# Substitutions in a minibinder against a bacterial DUF2188 domain-containing protein

The target is a bacterial DUF2188 domain-containing protein: MQRMKTKYVHEGNYVAEVRVTLLEDETAWSPYLSIEDANRLDDVRDALRQGNLEAAARYGRIYELRPVAHQ

The starting minibinder is: SIIKYKIKAIYSYEEKGNGILFQDKDRGTFLMIIKDENGDLYVNAFPEDDDEEDPSEEEIEEIVEEYFEEYEEEIEEILNQ

Every structure and binding call here is a prediction from a modeled interface, and none is measured.

## D54E

Binder loop residue D54 rests against target K5 and forms salt bridges with K5 and K7. With glutamate here, predicted binding is on par with the starting design, which remains the best design so far. E54 keeps both salt bridges but loses the packing against K5, suggesting that charge matters more than length.

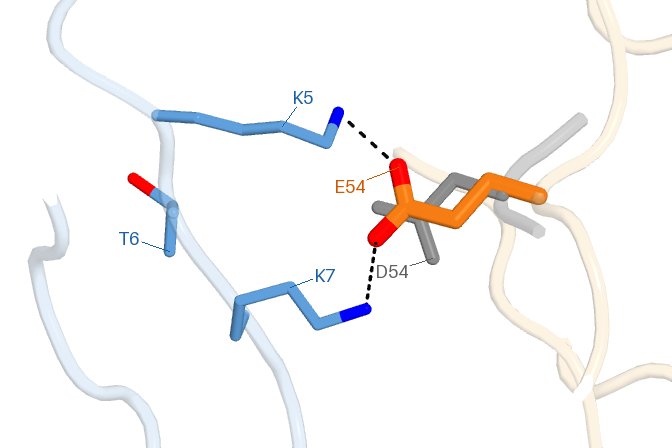
D54E near target K5, T6 and K7, with the old side chain gray, the new one orange and target residues blue. The close-ups each come from a single predicted structure, whose polar contacts are dashed; the text counts only contacts that most of the models share.

## L21N

Binder L21, on the second strand, touches target L65. The asparagine candidate's binding is predicted to be far weaker. It cannot be placed reliably on the target, so its contacts are unknown, but a polar amide is probably a poor partner for leucine.

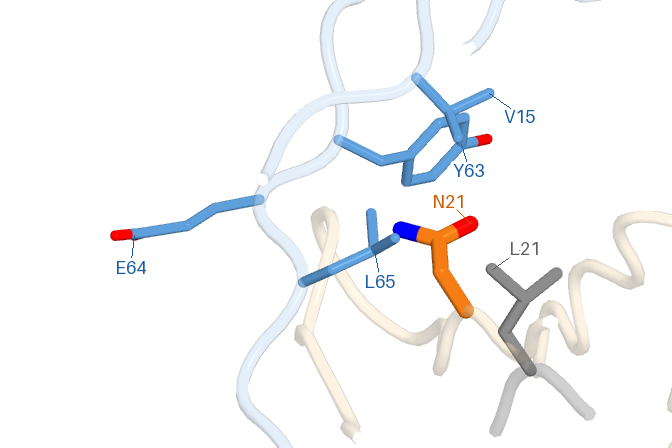
L21N laid onto the earlier design's pose, near target V15, Y63, E64 and L65.

## Y11N

Binder loop residue Y11 lies against the target's helical L53 and A57. Changing it to asparagine seems to do little to predicted binding, and Y11 stays. N11 keeps A57 and hydrogen bonds to the backbone of target G60 and I62, while binder I10 picks up target L53 and binder I7 reaches target Y63. These gains may offset the missing ring.

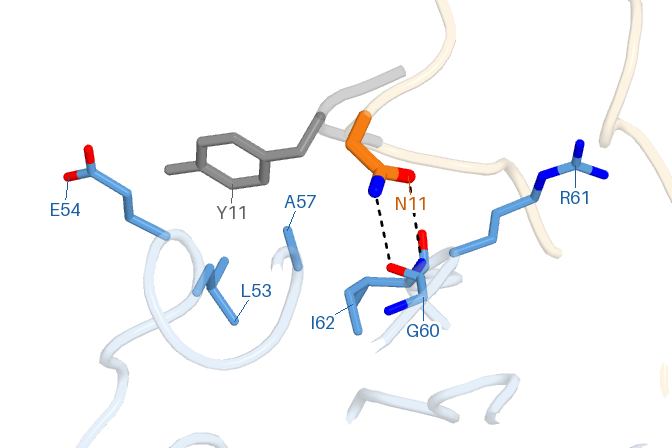
Y11N with target L53, A57, G60 and I62.

## K4N

Binder K4, on the first strand, touches target V68 and pairs with it backbone to backbone. The predicted call for asparagine is reduced binding. Both interactions survive, and binder S12 even gains contact with target R61, so the contacts do not explain the loss.

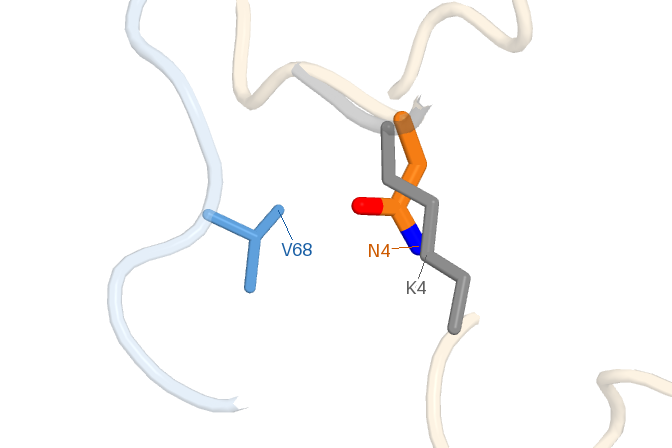
K4N beside target V68.

## K4R

Arginine now replaces the same binder lysine next to target V68. This candidate is expected to bind about as well as the best design so far, and it is not kept. R4 preserves both V68 interactions, and binder I7 and I10 gain target Y63 and L53, respectively. Taken with K4N, this suggests a preference for length or positive charge.

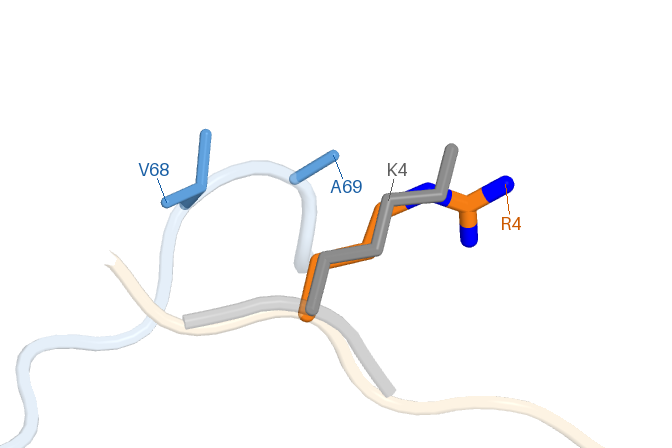
K4R beside target V68 and A69.

## D54R

This substitution reverses the charge of binder D54, the salt bridge partner of target K5 and K7. Computed binding is far weaker than that of the best design so far. No dependable bound structure emerges, but repulsion from the two lysines would fit both this result and the tolerance for glutamate.

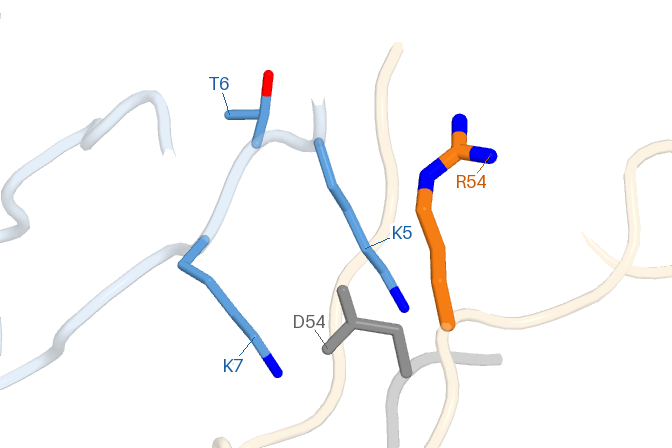
D54R with target K5, T6 and K7.

## F46I

Binder F46, on the fourth strand, sits against target Y8 and V15. Isoleucine seems to hurt predicted binding badly. I46 touches Y8 but misses V15, and binder L21 loses target L65. A shorter, branched side chain probably cannot fill the ring's space.

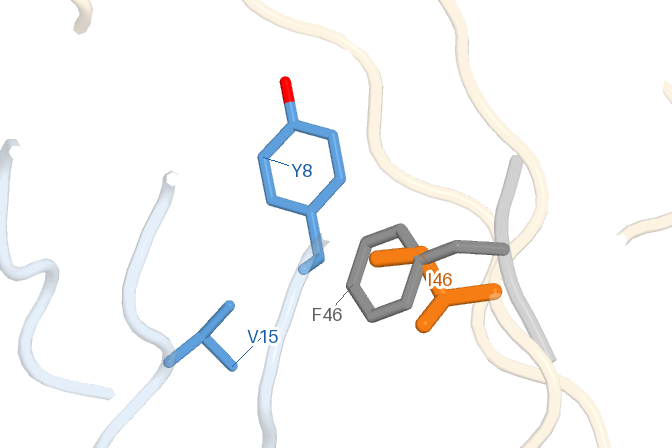
F46I with target Y8 and V15.

## F46L

Leucine is next in place of binder F46, opposite target Y8 and V15. The prediction is sharply reduced binding. The complex is too uncertain to read contacts from, but hydrophobicity alone appears insufficient here.

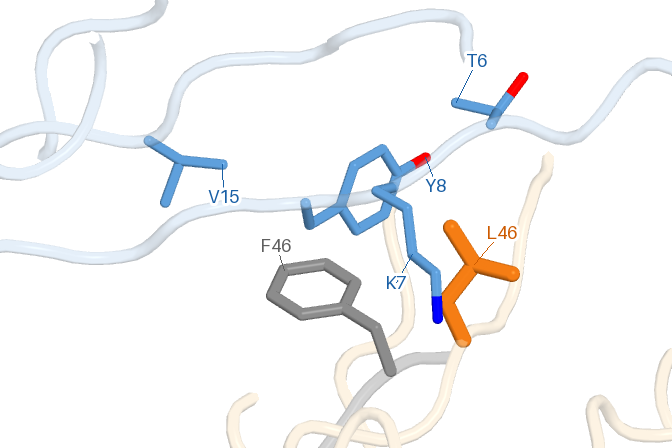
F46L with target T6, K7, Y8 and V15.

## D51N

Binder loop residue D51 only grazes target R45. With asparagine, modeled binding is level with the best design so far, so D51 stays. N51 makes the same glancing contact, suggesting that this charge contributes little.

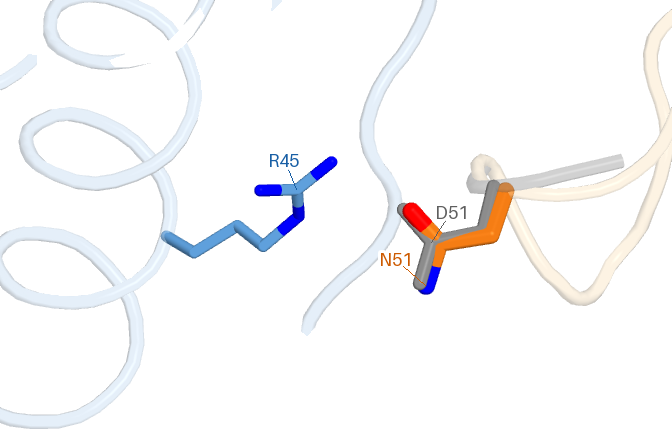
D51N near target R45.

## F46N

Here a small amide replaces the binder ring that spans target Y8 and V15. Binding is predicted to be much weaker. N46 touches Y8 and hydrogen bonds to its backbone, but loses V15. Binder D54 also loses its salt bridge to target K5, while binder I7 gains target Y63. The new hydrogen bond apparently cannot replace a broad nonpolar surface.

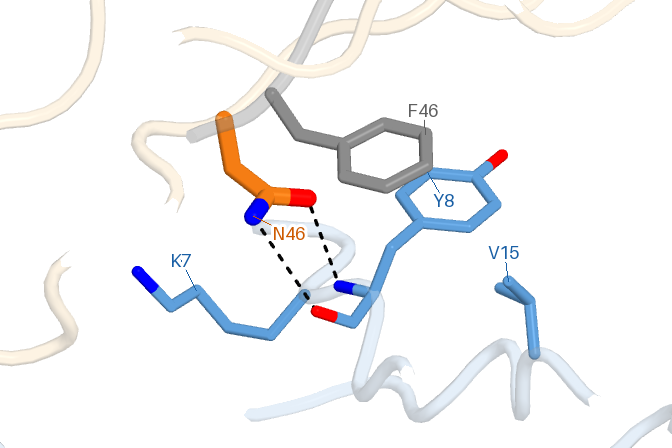
F46N with target K7, Y8 and V15.

## N44F

Binder N44, also on the fourth strand, contacts target Y8. Phenylalanine seems to make little difference to predicted binding and is not adopted. F44 still touches Y8, binder M32 gains target Y63, and binder D54 loses its packing against target K5. Extra bulk at this position appears to be tolerated without adding much.

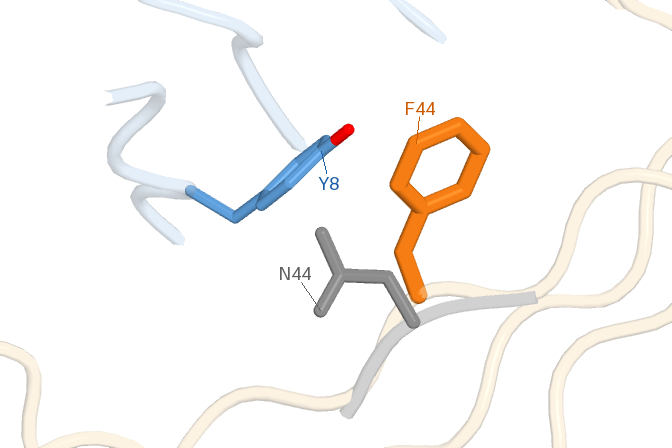
N44F beside target Y8.

## I7R

Binder I7, on the first strand, leans against target L65. The predicted call for arginine is a large loss of binding. There is no trustworthy placement to inspect, though putting a charge against this nonpolar patch is plausibly costly.

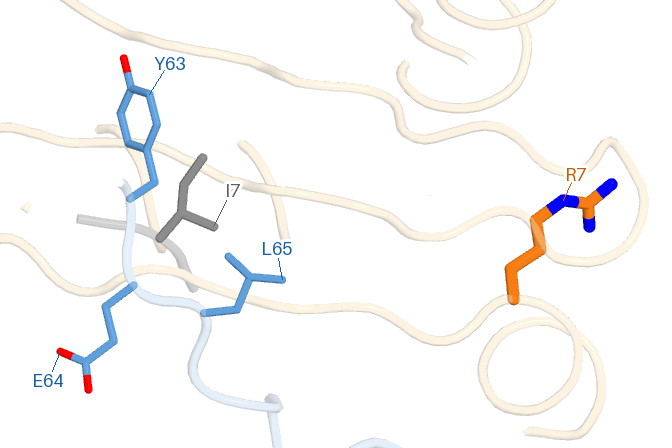
I7R laid onto the earlier design's pose, near target Y63, E64 and L65.

## A9L

Binder A9, on the first strand, fits against target R61 and Y63. The leucine candidate is expected to bind more loosely than the best design so far. L9 has the same partners, so contacts alone do not explain this. It may crowd the paired binder and target strands.

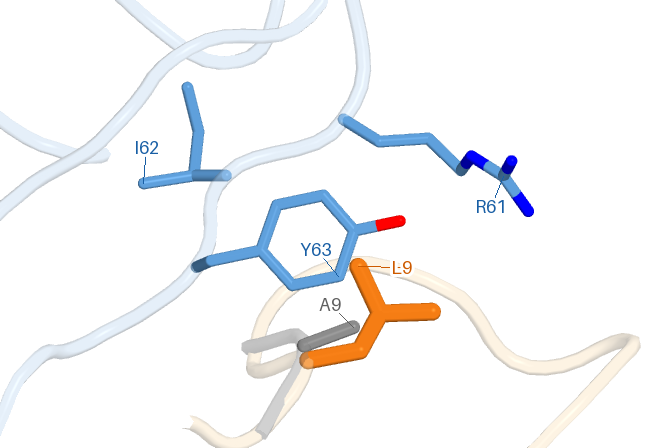
A9L with target R61, I62 and Y63.

## F46Q

Glutamine puts a longer amide where binder F46 meets target Y8 and V15. Its computed binding is far weaker. Q46 retains only Y8, although binder I7 gains target Y63. All four replacements fare badly, and each one with a usable structure misses V15, suggesting that the ring's reach and flat shape matter.

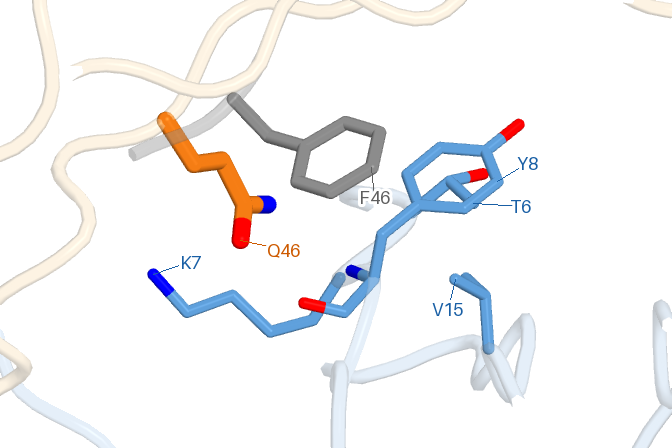
F46Q with target T6, K7, Y8 and V15.

## Y5I

Binder Y5, on the first strand, lies across target L65, R66 and P67. Isoleucine seems to hurt considerably in the prediction. I5 keeps only L65. Binder K4 loses both interactions with target V68, binder I10 loses target Y14, and binder K8 approaches the like-charged target R66. New contacts from binder I7 and Y13 to target Y63 and L53, respectively, do not appear to compensate. The tyrosine probably helps hold this end of the strand in place.

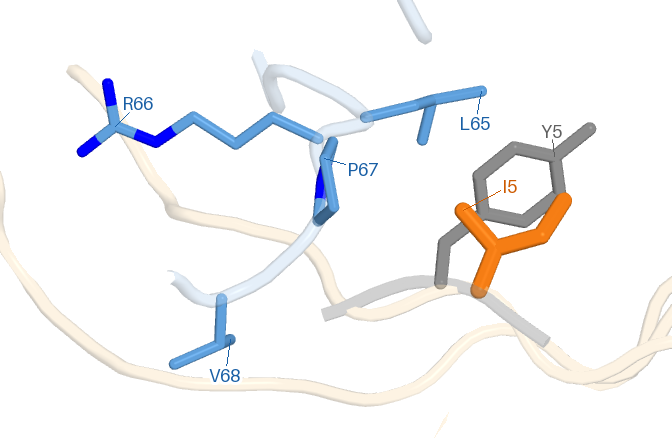
Y5I with target L65, R66, P67 and V68.

## I7M

Methionine replaces binder I7, which touches target L65 in the still unchanged starting design. The predicted call is enhanced binding, making this the best design so far. M7 contacts both L65 and Y63 of the target. Its flexible, unbranched side chain likely covers more of the patch without arginine's charge. Fit probably matters too, since I7 reaches Y63 in several candidates that bring no improvement.

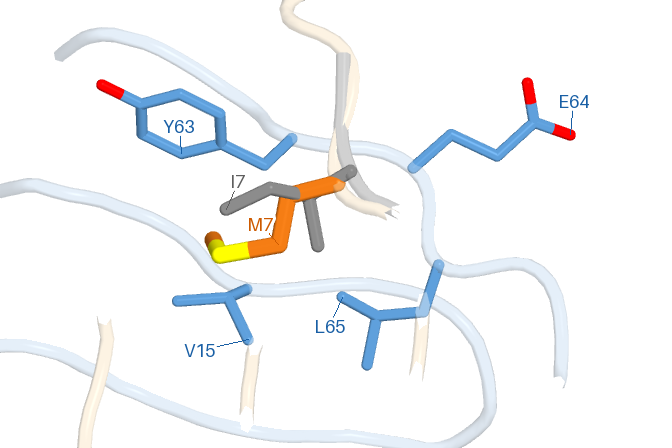
I7M with target V15, Y63, E64 and L65.

## D50Y

With I7M carried forward, tyrosine replaces binder loop residue D50, which forms a salt bridge with target R45. This candidate is predicted to bind more tightly and becomes the best design so far.

Y50 settles against target V9, L41 and R45, hydrogen bonds to D42 and R45, and makes a backbone hydrogen bond to K7. Binder E52 also gains a backbone hydrogen bond to target K7, while binder N44 loses target Y8. Tyrosine offers both a nonpolar ring and a hydroxyl, which likely suits this mixed surface better than a lone charge.

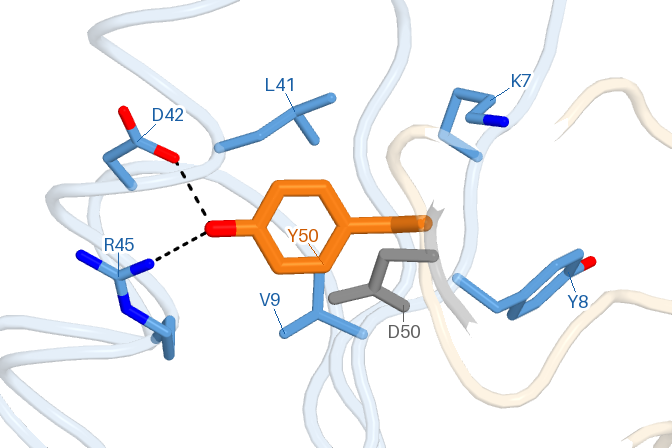
D50Y with target K7, V9, L41, D42 and R45.

## A9V

In the I7M/D50Y design, valine replaces binder A9 against target R61 and Y63. Predicted binding is far weaker than that of the best design so far, so alanine stays. V9 keeps both partners and binder Y11 gains target I62, but a hydrogen bond from binder Y42 to target Y8 disappears. As with leucine, limited room is a plausible cause.

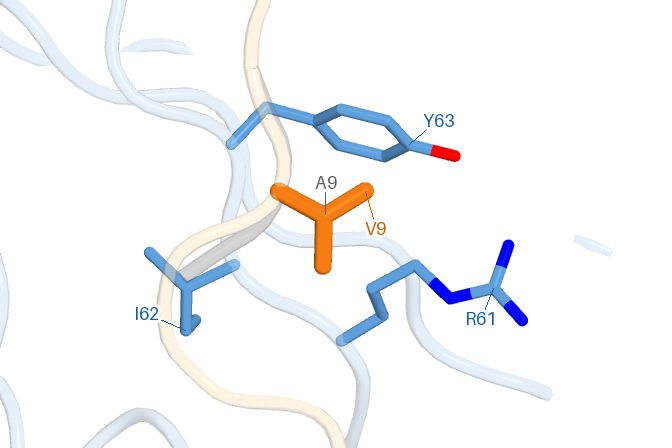
A9V with target R61, I62 and Y63.

## The final design: I7M/D50Y

The best design overall carries I7M/D50Y and is predicted, with a confidently modeled interface, to bind far better than the start.

Its sequence is: SIIKYKMKAIYSYEEKGNGILFQDKDRGTFLMIIKDENGDLYVNAFPEDYDEEDPSEEEIEEIVEEYFEEYEEEIEEILNQ

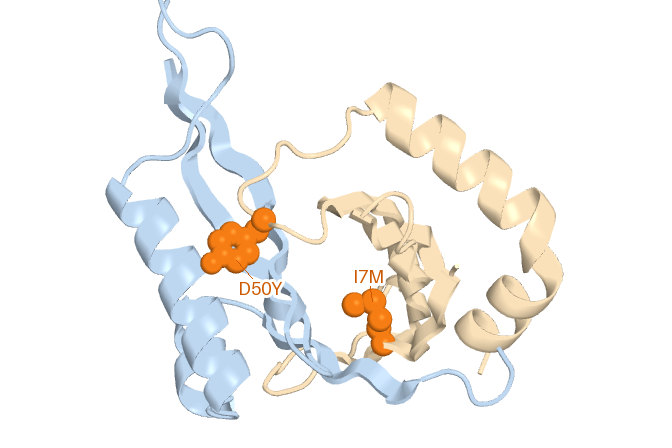
The final complex, with the target pale blue, the binder pale orange and the I7M/D50Y side chains as orange spheres.

## What this target wants from a binder

The predictions favor a binder strand that pairs with the target's own, with binder positions 4, 6, 8 and 10 making backbone hydrogen bonds to target V68, R66, E64 and I62. Along it, they favor lysine or arginine at 4, tyrosine at 5 across target L65 to P67, methionine at 7 against target Y63 and L65, and a small alanine at 9.

Elsewhere on the binder, they favor nonpolar leucine at 21 against target L65, phenylalanine at 46 spanning target Y8 and V15, tyrosine at 50 among target V9, L41, D42 and R45, and an acidic residue at 54 facing target K5 and K7. Binder positions 11, 44 and 51 look more forgiving, though each has only one substitution tested.

By these predictions, a binder should avoid asparagine at 4 or 21, positive charge at 7 or 54, extra bulk at 9, and loss of the aromatic ring at 5 or 46.